# Fitting a minibinder to the strands and loops of a DUF5666 domain

This site on a DUF5666 domain-containing protein from Opitutaceae poses a mixed chemical problem. Its strands offer backbone groups for hydrogen bonding, its isoleucines and aromatic rings offer oily surface, and its arginines and lysines carry positive charge. A binder has to suit them all in a single pose.

Target sequence: MLRVVRLWVGGFLAVSAVGGLWAQAQPIPEVEAGPLPAFYQRATVATAKTSIYIGNVKLTTEPFIRNGEVYSTRYVAKVFPLFFMSESGRISITITDDDLRRLAAGERVQFNGEGFDTSEEPRRIEGHADPADERSGKIKVRVWVSKNIELIFNTTYRFDG

Starting binder, 67 residues: DEEDEDDDDEPNLVRIRGGGKIYSGKNTLKNFIIFKKVVLKDFKDDKNYKKMKKELTKLLKKEIKKQ

Co-folded model of the target and the binder:
Amino acid sequence: MLRVVRLWVGGFLAVSAVGGLWAQAQPIPEVEAGPLPAFYQRATVATAKTSIYIGNVKLTTEPFIRNGEVYSTRYVAKVFPLFFMSESGRISITITDDDLRRLAAGERVQFNGEGFDTSEEPRRIEGHADPADERSGKIKVRVWVSKNIELIFNTTYRFDG
Amino acid sequence: DEEDEDDDDEPNLVRIRGGGKIYSGKNTLKNFIIFKKVVLKDFKDDKNYKKMKKELTKLLKKEIKKQ
Repeated sequence: MLRVVRLWVGGFLAVSAVGGLWAQAQPIPEVEAGPLPAFYQRATVATAKTSIYIGNVKLTTEPFIRNGEVYSTRYVAKVFPLFFMSESGRISITITDDDLRRLAAGERVQFNGEGFDTSEEPRRIEGHADPADERSGKIKVRVWVSKNIELIFNTTYRFDG
Repeated sequence: DEEDEDDDDEPNLVRIRGGGKIYSGKNTLKNFIIFKKVVLKDFKDDKNYKKMKKELTKLLKKEIKKQ
């Protein structure tokens, strides 16, 4: 039987004495939920290319703007040498406040998103971010352009809001 | 002999699912042939299908001449 158990009971009784103020017995550790730095409001992603054996796909995006927990932007994907397959559209990537706090702590963060081309067909997007510092790092982005075809883009990001 | 599937080392390259296997290896003639087959299968109803087939066939012929 450890004395630590007795100290826990003592601390628990003190909380119980005050607990009549609201229905929940334990305070939520809300200190961790402080506002995020303003620079997370905007992110830039370096232009990337991926090989498709017969050529490449070059992906260029405008800066991502965060609204809620969603980063949104427009993109252009140029397909060389089959330029008639090139497309443009919108991308949305969900990265929660907790994800950003984990990223700031140096942890890899997984993300999911969607792309919509001019045909309004959704494209599945998945990836992860590997922080190099508080504002920047590397990302891998997987884009499913069809059932059996996935494009892999490795590039960098920077928060510059 | 075992493939290392660590996604951290995955290159900037298309991944193709064909014949029940995922491929993301180097640019070879075999991979070009597989790529063409899968593109034409997945985009069978695309408005540019005929043009895709024509241009992919032309590029494949060009690649064969290099070998």

The binder presents an acidic N-terminal loop, a strand and two helices. Every structure and effect on binding described here comes from computation rather than experiment. Each step swaps binder residues in the parent, the best design so far. Because swaps arrive together, explanations are inferences.

## The strand and the helical face

Step 1 puts glutamine in place of Asn12 and asparagine in place of Val14, which weakens predicted affinity. Asn12 hydrogen-bonds to target Thr50, Ser51 and Asn154, whereas the longer glutamine only grazes them. Asn14 finds new hydrogen bonds but gives up valine's packing against target Ile52 and Tyr53.

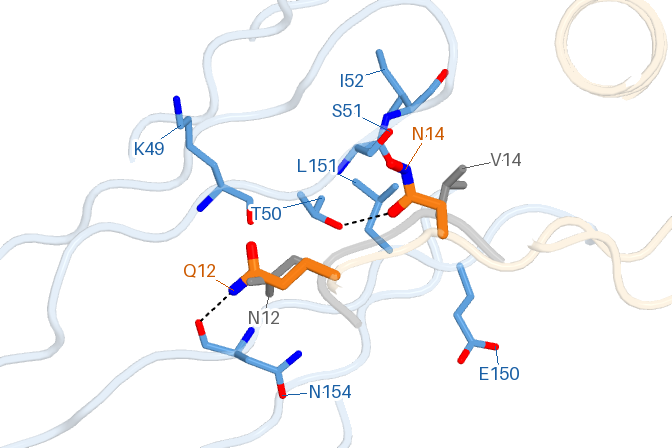
Asn14 and Gln12 near target Thr50, Ser51, Leu151 and Asn154, with old side chains gray, new ones orange and target residues blue. In every panel, a dashed line is a polar contact in that particular model; the text goes by what most predictions agree on, which may be fewer bonds.

Step 2 tries tyrosine in place of Phe35 and isoleucine in place of Phe43. The takeaway is that modelled binding deteriorates sharply. Phe35 lies against target Ile52, Tyr53 and Ile54, but tyrosine keeps only Ile52, perhaps because its hydroxyl is awkward to bury. Ile43 loses the contact with target Ser146.

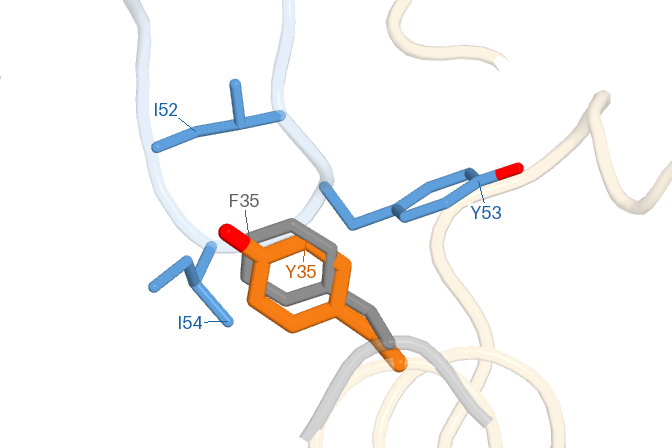
Tyrosine in place of Phe35, beside target Ile52, Tyr53 and Ile54.

In step 3, the binder with arginine in place of Val39 and lysine in place of Leu59 is a far weaker predicted hit than the parent. No reliable pose emerges. Val39 normally rests on target Ile149, and Leu59 on target Ile54, Pro81 and Leu82, so both swaps plausibly force charge onto oily surface.

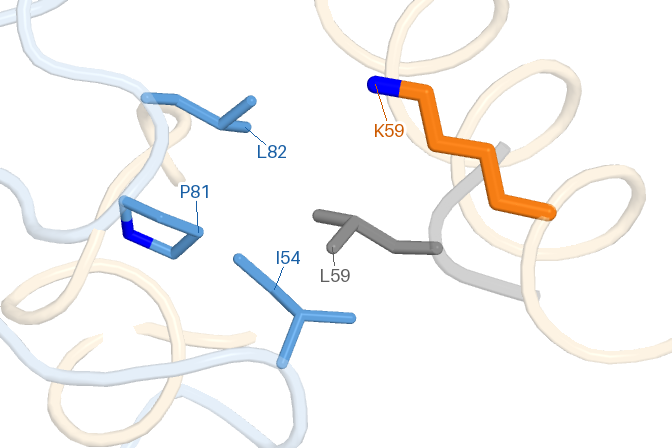
Lysine in place of Leu59, laid onto the parent's pose by target Ile54, Pro81 and Leu82.

## The charged patch and the loop around target Asn148

Step 4 brings alanine in place of Glu10, histidine in place of Arg15 and proline in place of Asp42. Predicted affinity falls steeply, and the pose becomes uncertain. The swaps remove the charges that pair Glu10 with target Lys140 and Arg142, and Arg15 with target Glu150. Proline also cannot copy Asp42's hydrogen bonds to target Ser146 and Asn148, and may distort the first helix.

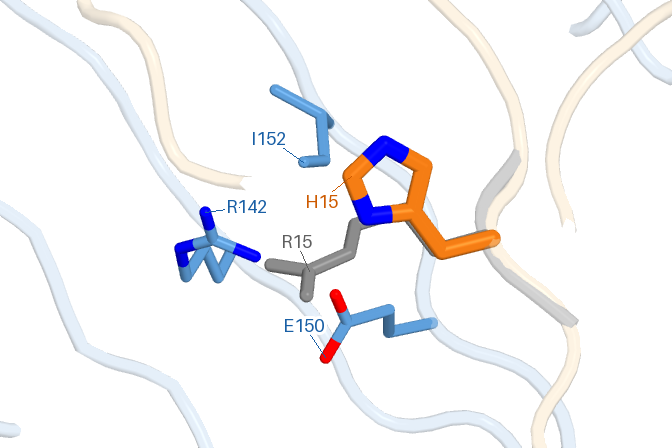
Histidine in place of Arg15, with target Arg142, Glu150 and Ile152.

With serine in place of Asp8 and asparagine in place of Val14, step 5 sees computed binding hold about steady. The salt bridge from position 8 to target Arg108 disappears, as does valine's packing. However, the pose shifts, and new backbone hydrogen bonds from Arg15 to target Tyr53 and from Ile16 to target Asn148 may compensate. The parent stays.

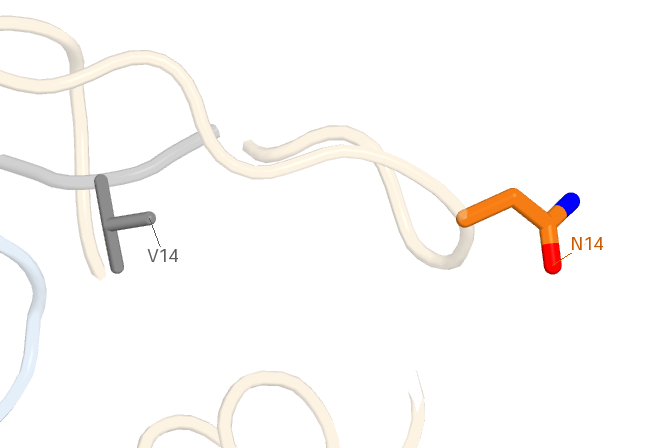
Asparagine in place of Val14, with the old binder laid onto the new pose and no target residue near enough to draw.

Step 6, with glutamine in place of Asp42 and leucine in place of Lys51, gives a weaker predicted hit. Glutamine still hydrogen-bonds to target Ser146 but lets go of Asn148, and neighboring Phe43 loses its contact. Leucine touches target Phe84 just as lysine does, so the visible losses center on position 42.

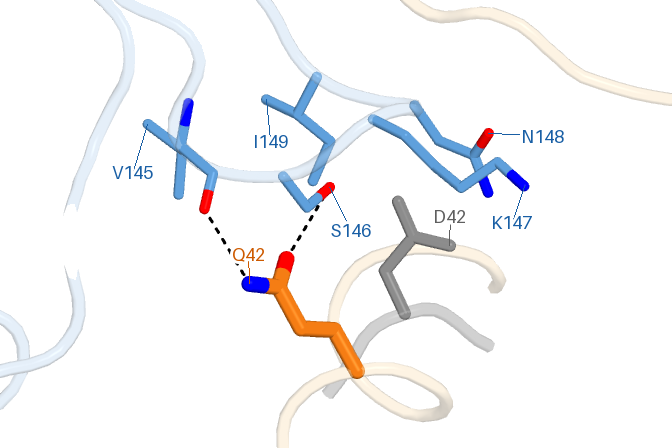
Glutamine in place of Asp42, near target Ser146, Asn148 and Ile149.

Step 7 combines glutamine in place of Glu10, isoleucine in place of Arg15 and tryptophan in place of Phe32, and expected affinity weakens. Neutral Gln10 has no lasting contact. Ile15 retains backbone pairing with target Glu150 but cannot form a salt bridge. Tryptophan spans target Tyr53 as well as Ile54, apparently too little to repay the lost charge pairs.

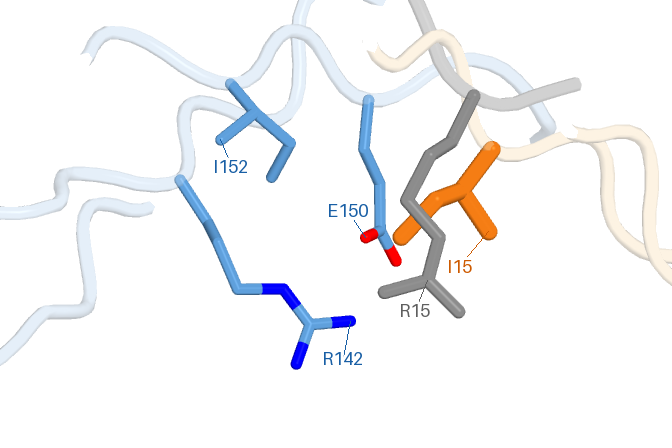
Isoleucine in place of Arg15, with target Arg142, Glu150 and Ile152.

Step 8 uses leucine in place of Arg15, glutamate in place of Phe43 and isoleucine in place of Leu56. Modelled binding deteriorates greatly, leaving no trustworthy pose. Target Glu150 loses its charged partner, an acid replaces the ring beside target Ser146, and the side chain facing target Leu82 changes shape. Any of these could contribute.

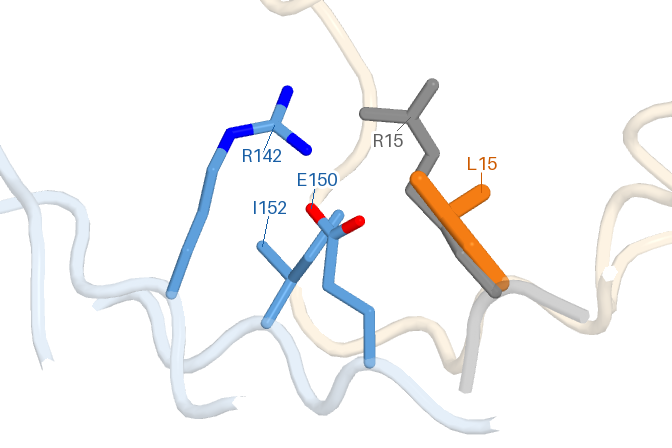
Leucine in place of Arg15, with target Arg142, Glu150 and Ile152.

The binder in step 9, with asparagine in place of Leu13 and valine in place of Asp42, is predicted to be comparable to the parent, which stays. Asn13 trades packing on target Ser51 and Tyr53 for backbone pairing with Ile152. Val42 trades hydrogen bonds for nonpolar contact with target Ile149, while still touching Ser146. Aspartate therefore seems replaceable here, at least in this combination.

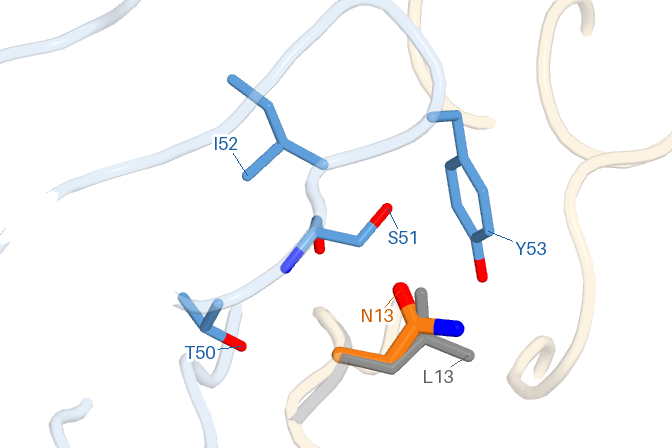
Asparagine in place of Leu13, near target Thr50, Ser51 and Tyr53.

## The entry to the strand and the surface at target Phe84

Step 10 introduces arginine in place of Leu13 and arginine in place of Lys51, improving predicted affinity. Arg13 keeps the backbone bond to target Thr50, still lies against Tyr53 and adds backbone pairing with Ile152. Arg51 stays on target Phe84. Arginine's flat, charged tip can suit aromatic rings, though neither swap can be credited alone. Both carry forward.

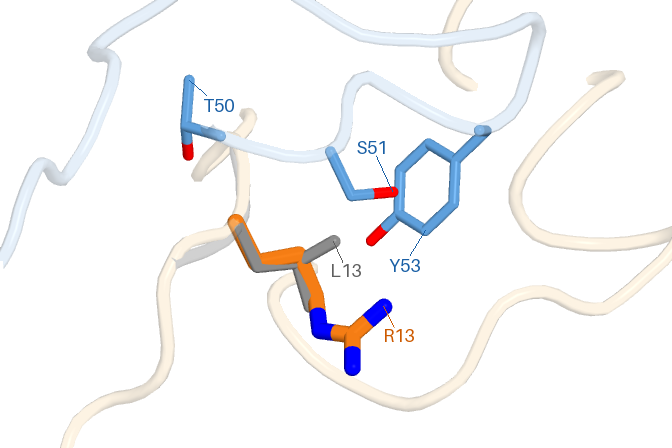
Arginine in place of Leu13, near target Thr50, Ser51 and Tyr53.

For step 11, serine in place of Asn12 and leucine in place of Thr28, the takeaway is that computed binding improves. Serine is small and polar enough to keep the hydrogen bonds to target Ser51 and Asn154. Thr28 has no steady partner, whereas leucine reaches target Tyr53 and Ile54, and Glu63 also meets Ile54. Fuller coverage of this oily patch is a plausible reason. This becomes the parent.

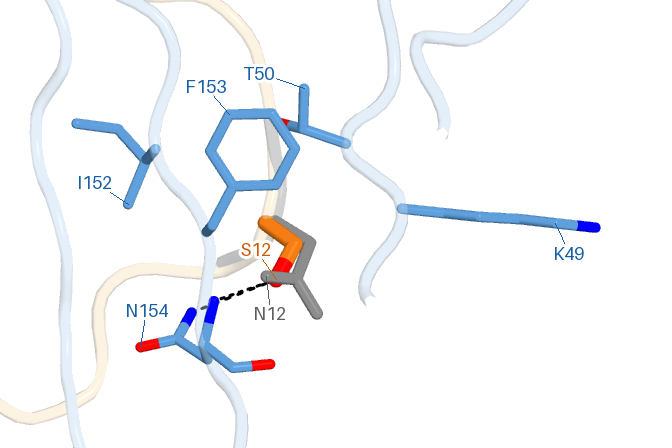
Serine in place of Asn12, near target Thr50 and Asn154.

Step 12 has threonine in place of Asp8, serine in place of Glu10 and lysine in place of Met52, making a much weaker predicted hit. Their salt bridges to target Arg108 and Arg142 vanish with the acids, although Ser10 keeps its backbone hydrogen bonds. Lys52 touches target Phe84 but loses Met85. Charge pairing and nonpolar packing appear to suffer together.

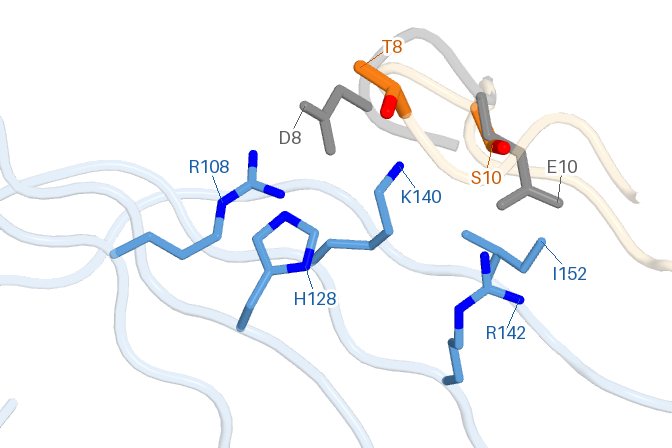
Serine in place of Glu10 and threonine in place of Asp8, near target Arg108, Lys140 and Arg142.

Step 13 places tyrosine in place of Arg13 and lysine in place of Arg51, lowering expected affinity. Tyrosine keeps the backbone bonds but leans on target Ile152 instead of Ser51 and Tyr53. The acidic loop also loosens from target Lys140 and Arg142, which may explain the decline. Lys51 still touches target Phe84.

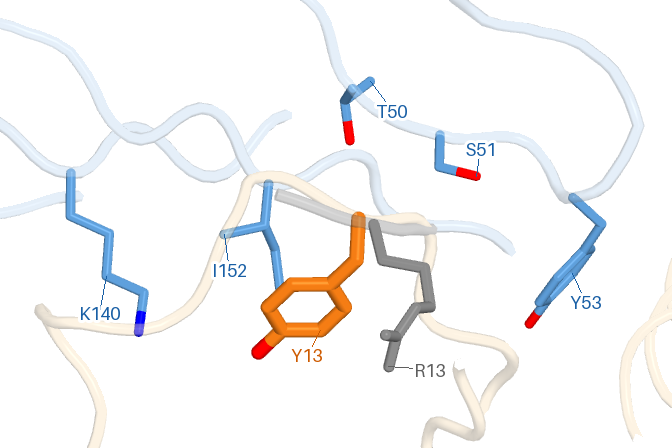
Tyrosine in place of Arg13, among target Ser51, Tyr53, Lys140 and Ile152.

In step 14, with tyrosine in place of Ser12 and tyrosine in place of Arg17, modelled binding worsens dramatically. Tyr17 keeps its backbone pairing with target Asn148 and gains contacts with Trp144 and Glu150. Tyr12, however, loses all of serine's contacts, the pose shifts, and Asp8 parts from target Arg108. The ring is probably too bulky for serine's niche.

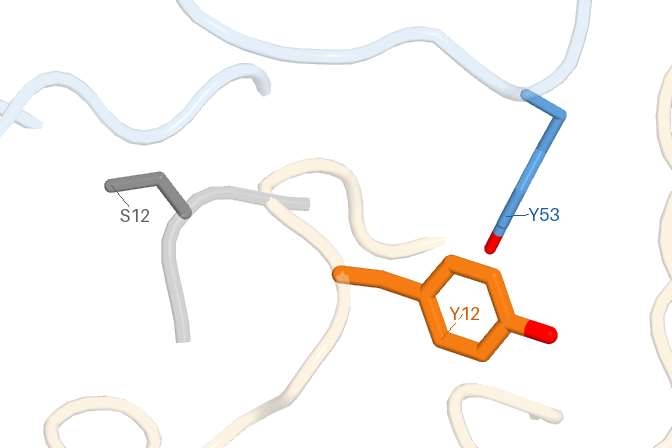
Tyrosine in place of Ser12 near target Tyr53, with the old binder laid onto the new pose.

## Between target Thr50 and Asn154

Step 15 combines aspartate in place of Ser12, histidine in place of Gly18 and isoleucine in place of Met52, giving a stronger predicted hit. Aspartate preserves serine's hydrogen bonds and adds packing against target Asn154. His18 has no steady partner, and the binder's Ile52 covers target Phe84 and Met85 as methionine does. Arg13 even loses its pairing with target Ile152, so the contacts explain little of the gain. All three swaps carry forward.

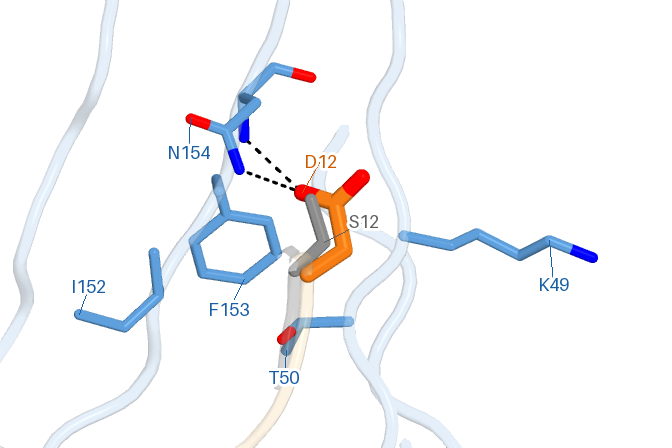
Aspartate in place of Ser12, near target Lys49, Thr50 and Asn154.

Step 16 tries asparagine in place of Asp12, glutamate in place of Arg15 and tyrosine in place of Val39, and predicted affinity weakens. Asparagine keeps the hydrogen bonds, and tyrosine adds target Met85 to its Ile149 contact. Glu15 gains a salt bridge to target Arg142 but now sits near the like charge of Glu150. That repulsion, and Asp8's separation from target Arg108, may outweigh the gains.

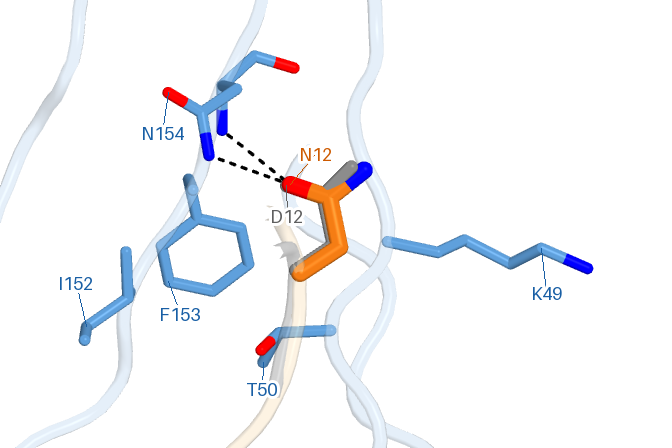
Asparagine in place of Asp12, near target Lys49, Thr50 and Asn154.

With isoleucine in place of Asp12 and lysine in place of Arg15, step 17 sees computed binding deteriorate. Isoleucine abandons the hydrogen bonds to target Ser51 and Asn154 and rests on Tyr53. Lysine, though positive, fails to keep the salt bridge to target Glu150. Arg13 gains backbone pairing, but Asp8 and Glu10 lose their salt bridges, suggesting that the loop has slipped.

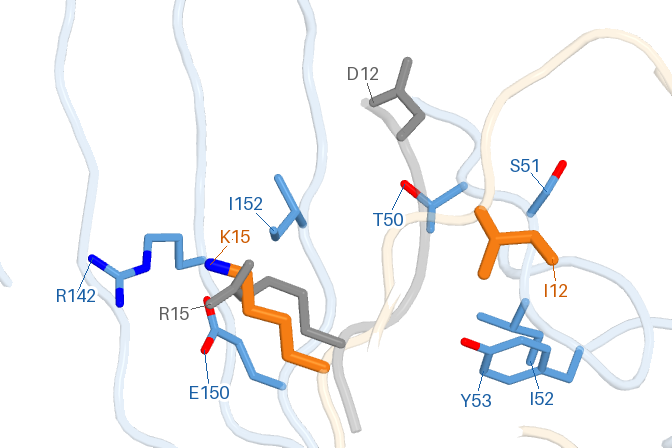
Lysine in place of Arg15 and isoleucine in place of Asp12, with target Ser51, Tyr53, Arg142 and Glu150.

In step 18, the binder with asparagine in place of Asp12, proline in place of Arg13 and valine in place of Ile16 is a far weaker predicted hit. Proline lacks a backbone NH, and the bond to target Thr50 disappears. Asn12 moves onto target Tyr53, Glu10 leaves target Lys140 and Arg142, and position 16 remains marginal. Since asparagine fits position 12 in other designs, proline is the likelier disruptor.

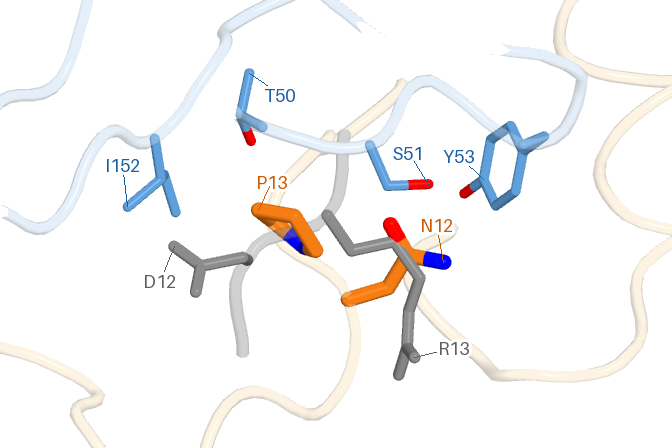
Asparagine in place of Asp12 and proline in place of Arg13, near target Thr50, Ser51 and Tyr53, with the old binder laid onto the new pose.

## The whole interface

The best design comes from step 15 and carries Asp12, Arg13, His18, Leu28, Arg51 and Ile52. Its interface is confidently modelled, and its predicted binding is far better than the starting binder's.

Final sequence: DEEDEDDDDEPDRVRIRHGGKIYSGKNLLKNFIIFKKVVLKDFKDDKNYKRIKKELTKLLKKEIKKQ

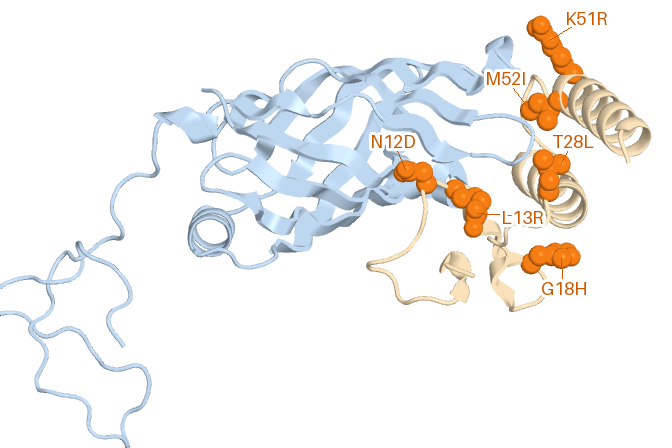
The final complex, with the target pale blue, the binder pale orange and side chains that differ from the start as orange spheres.

The predictions favor a binder strand that pairs its backbone with target Ser51, Glu150 and Asn148. At its entry, position 12 suits a short polar side chain, such as aspartate, serine or asparagine, that can hydrogen-bond to target Asn154. Arginine fits position 13, against target Tyr53, and position 15, opposite target Glu150. Every variant replacing Arg15 fares worse, though always alongside other swaps. Acids at binder positions 7, 8 and 10 complement target Arg108 and Arg142.

On the helices, the predictions favor nonpolar side chains: Leu28, Phe32 and Phe35 over target residues 52 to 54, Val39 on target Ile149, and Ile52, Leu56 and Leu59 across the target's Pro81 to Met85 surface. Arg51 adds cover on target Phe84. Position 42 can hydrogen-bond through aspartate or, in one combination, pack through valine.

The models argue against long, bulky or oily side chains at position 12, proline in the strand or first helix, removing Glu10's charge, and placing charges at the oily contacts of positions 39, 52 and 59.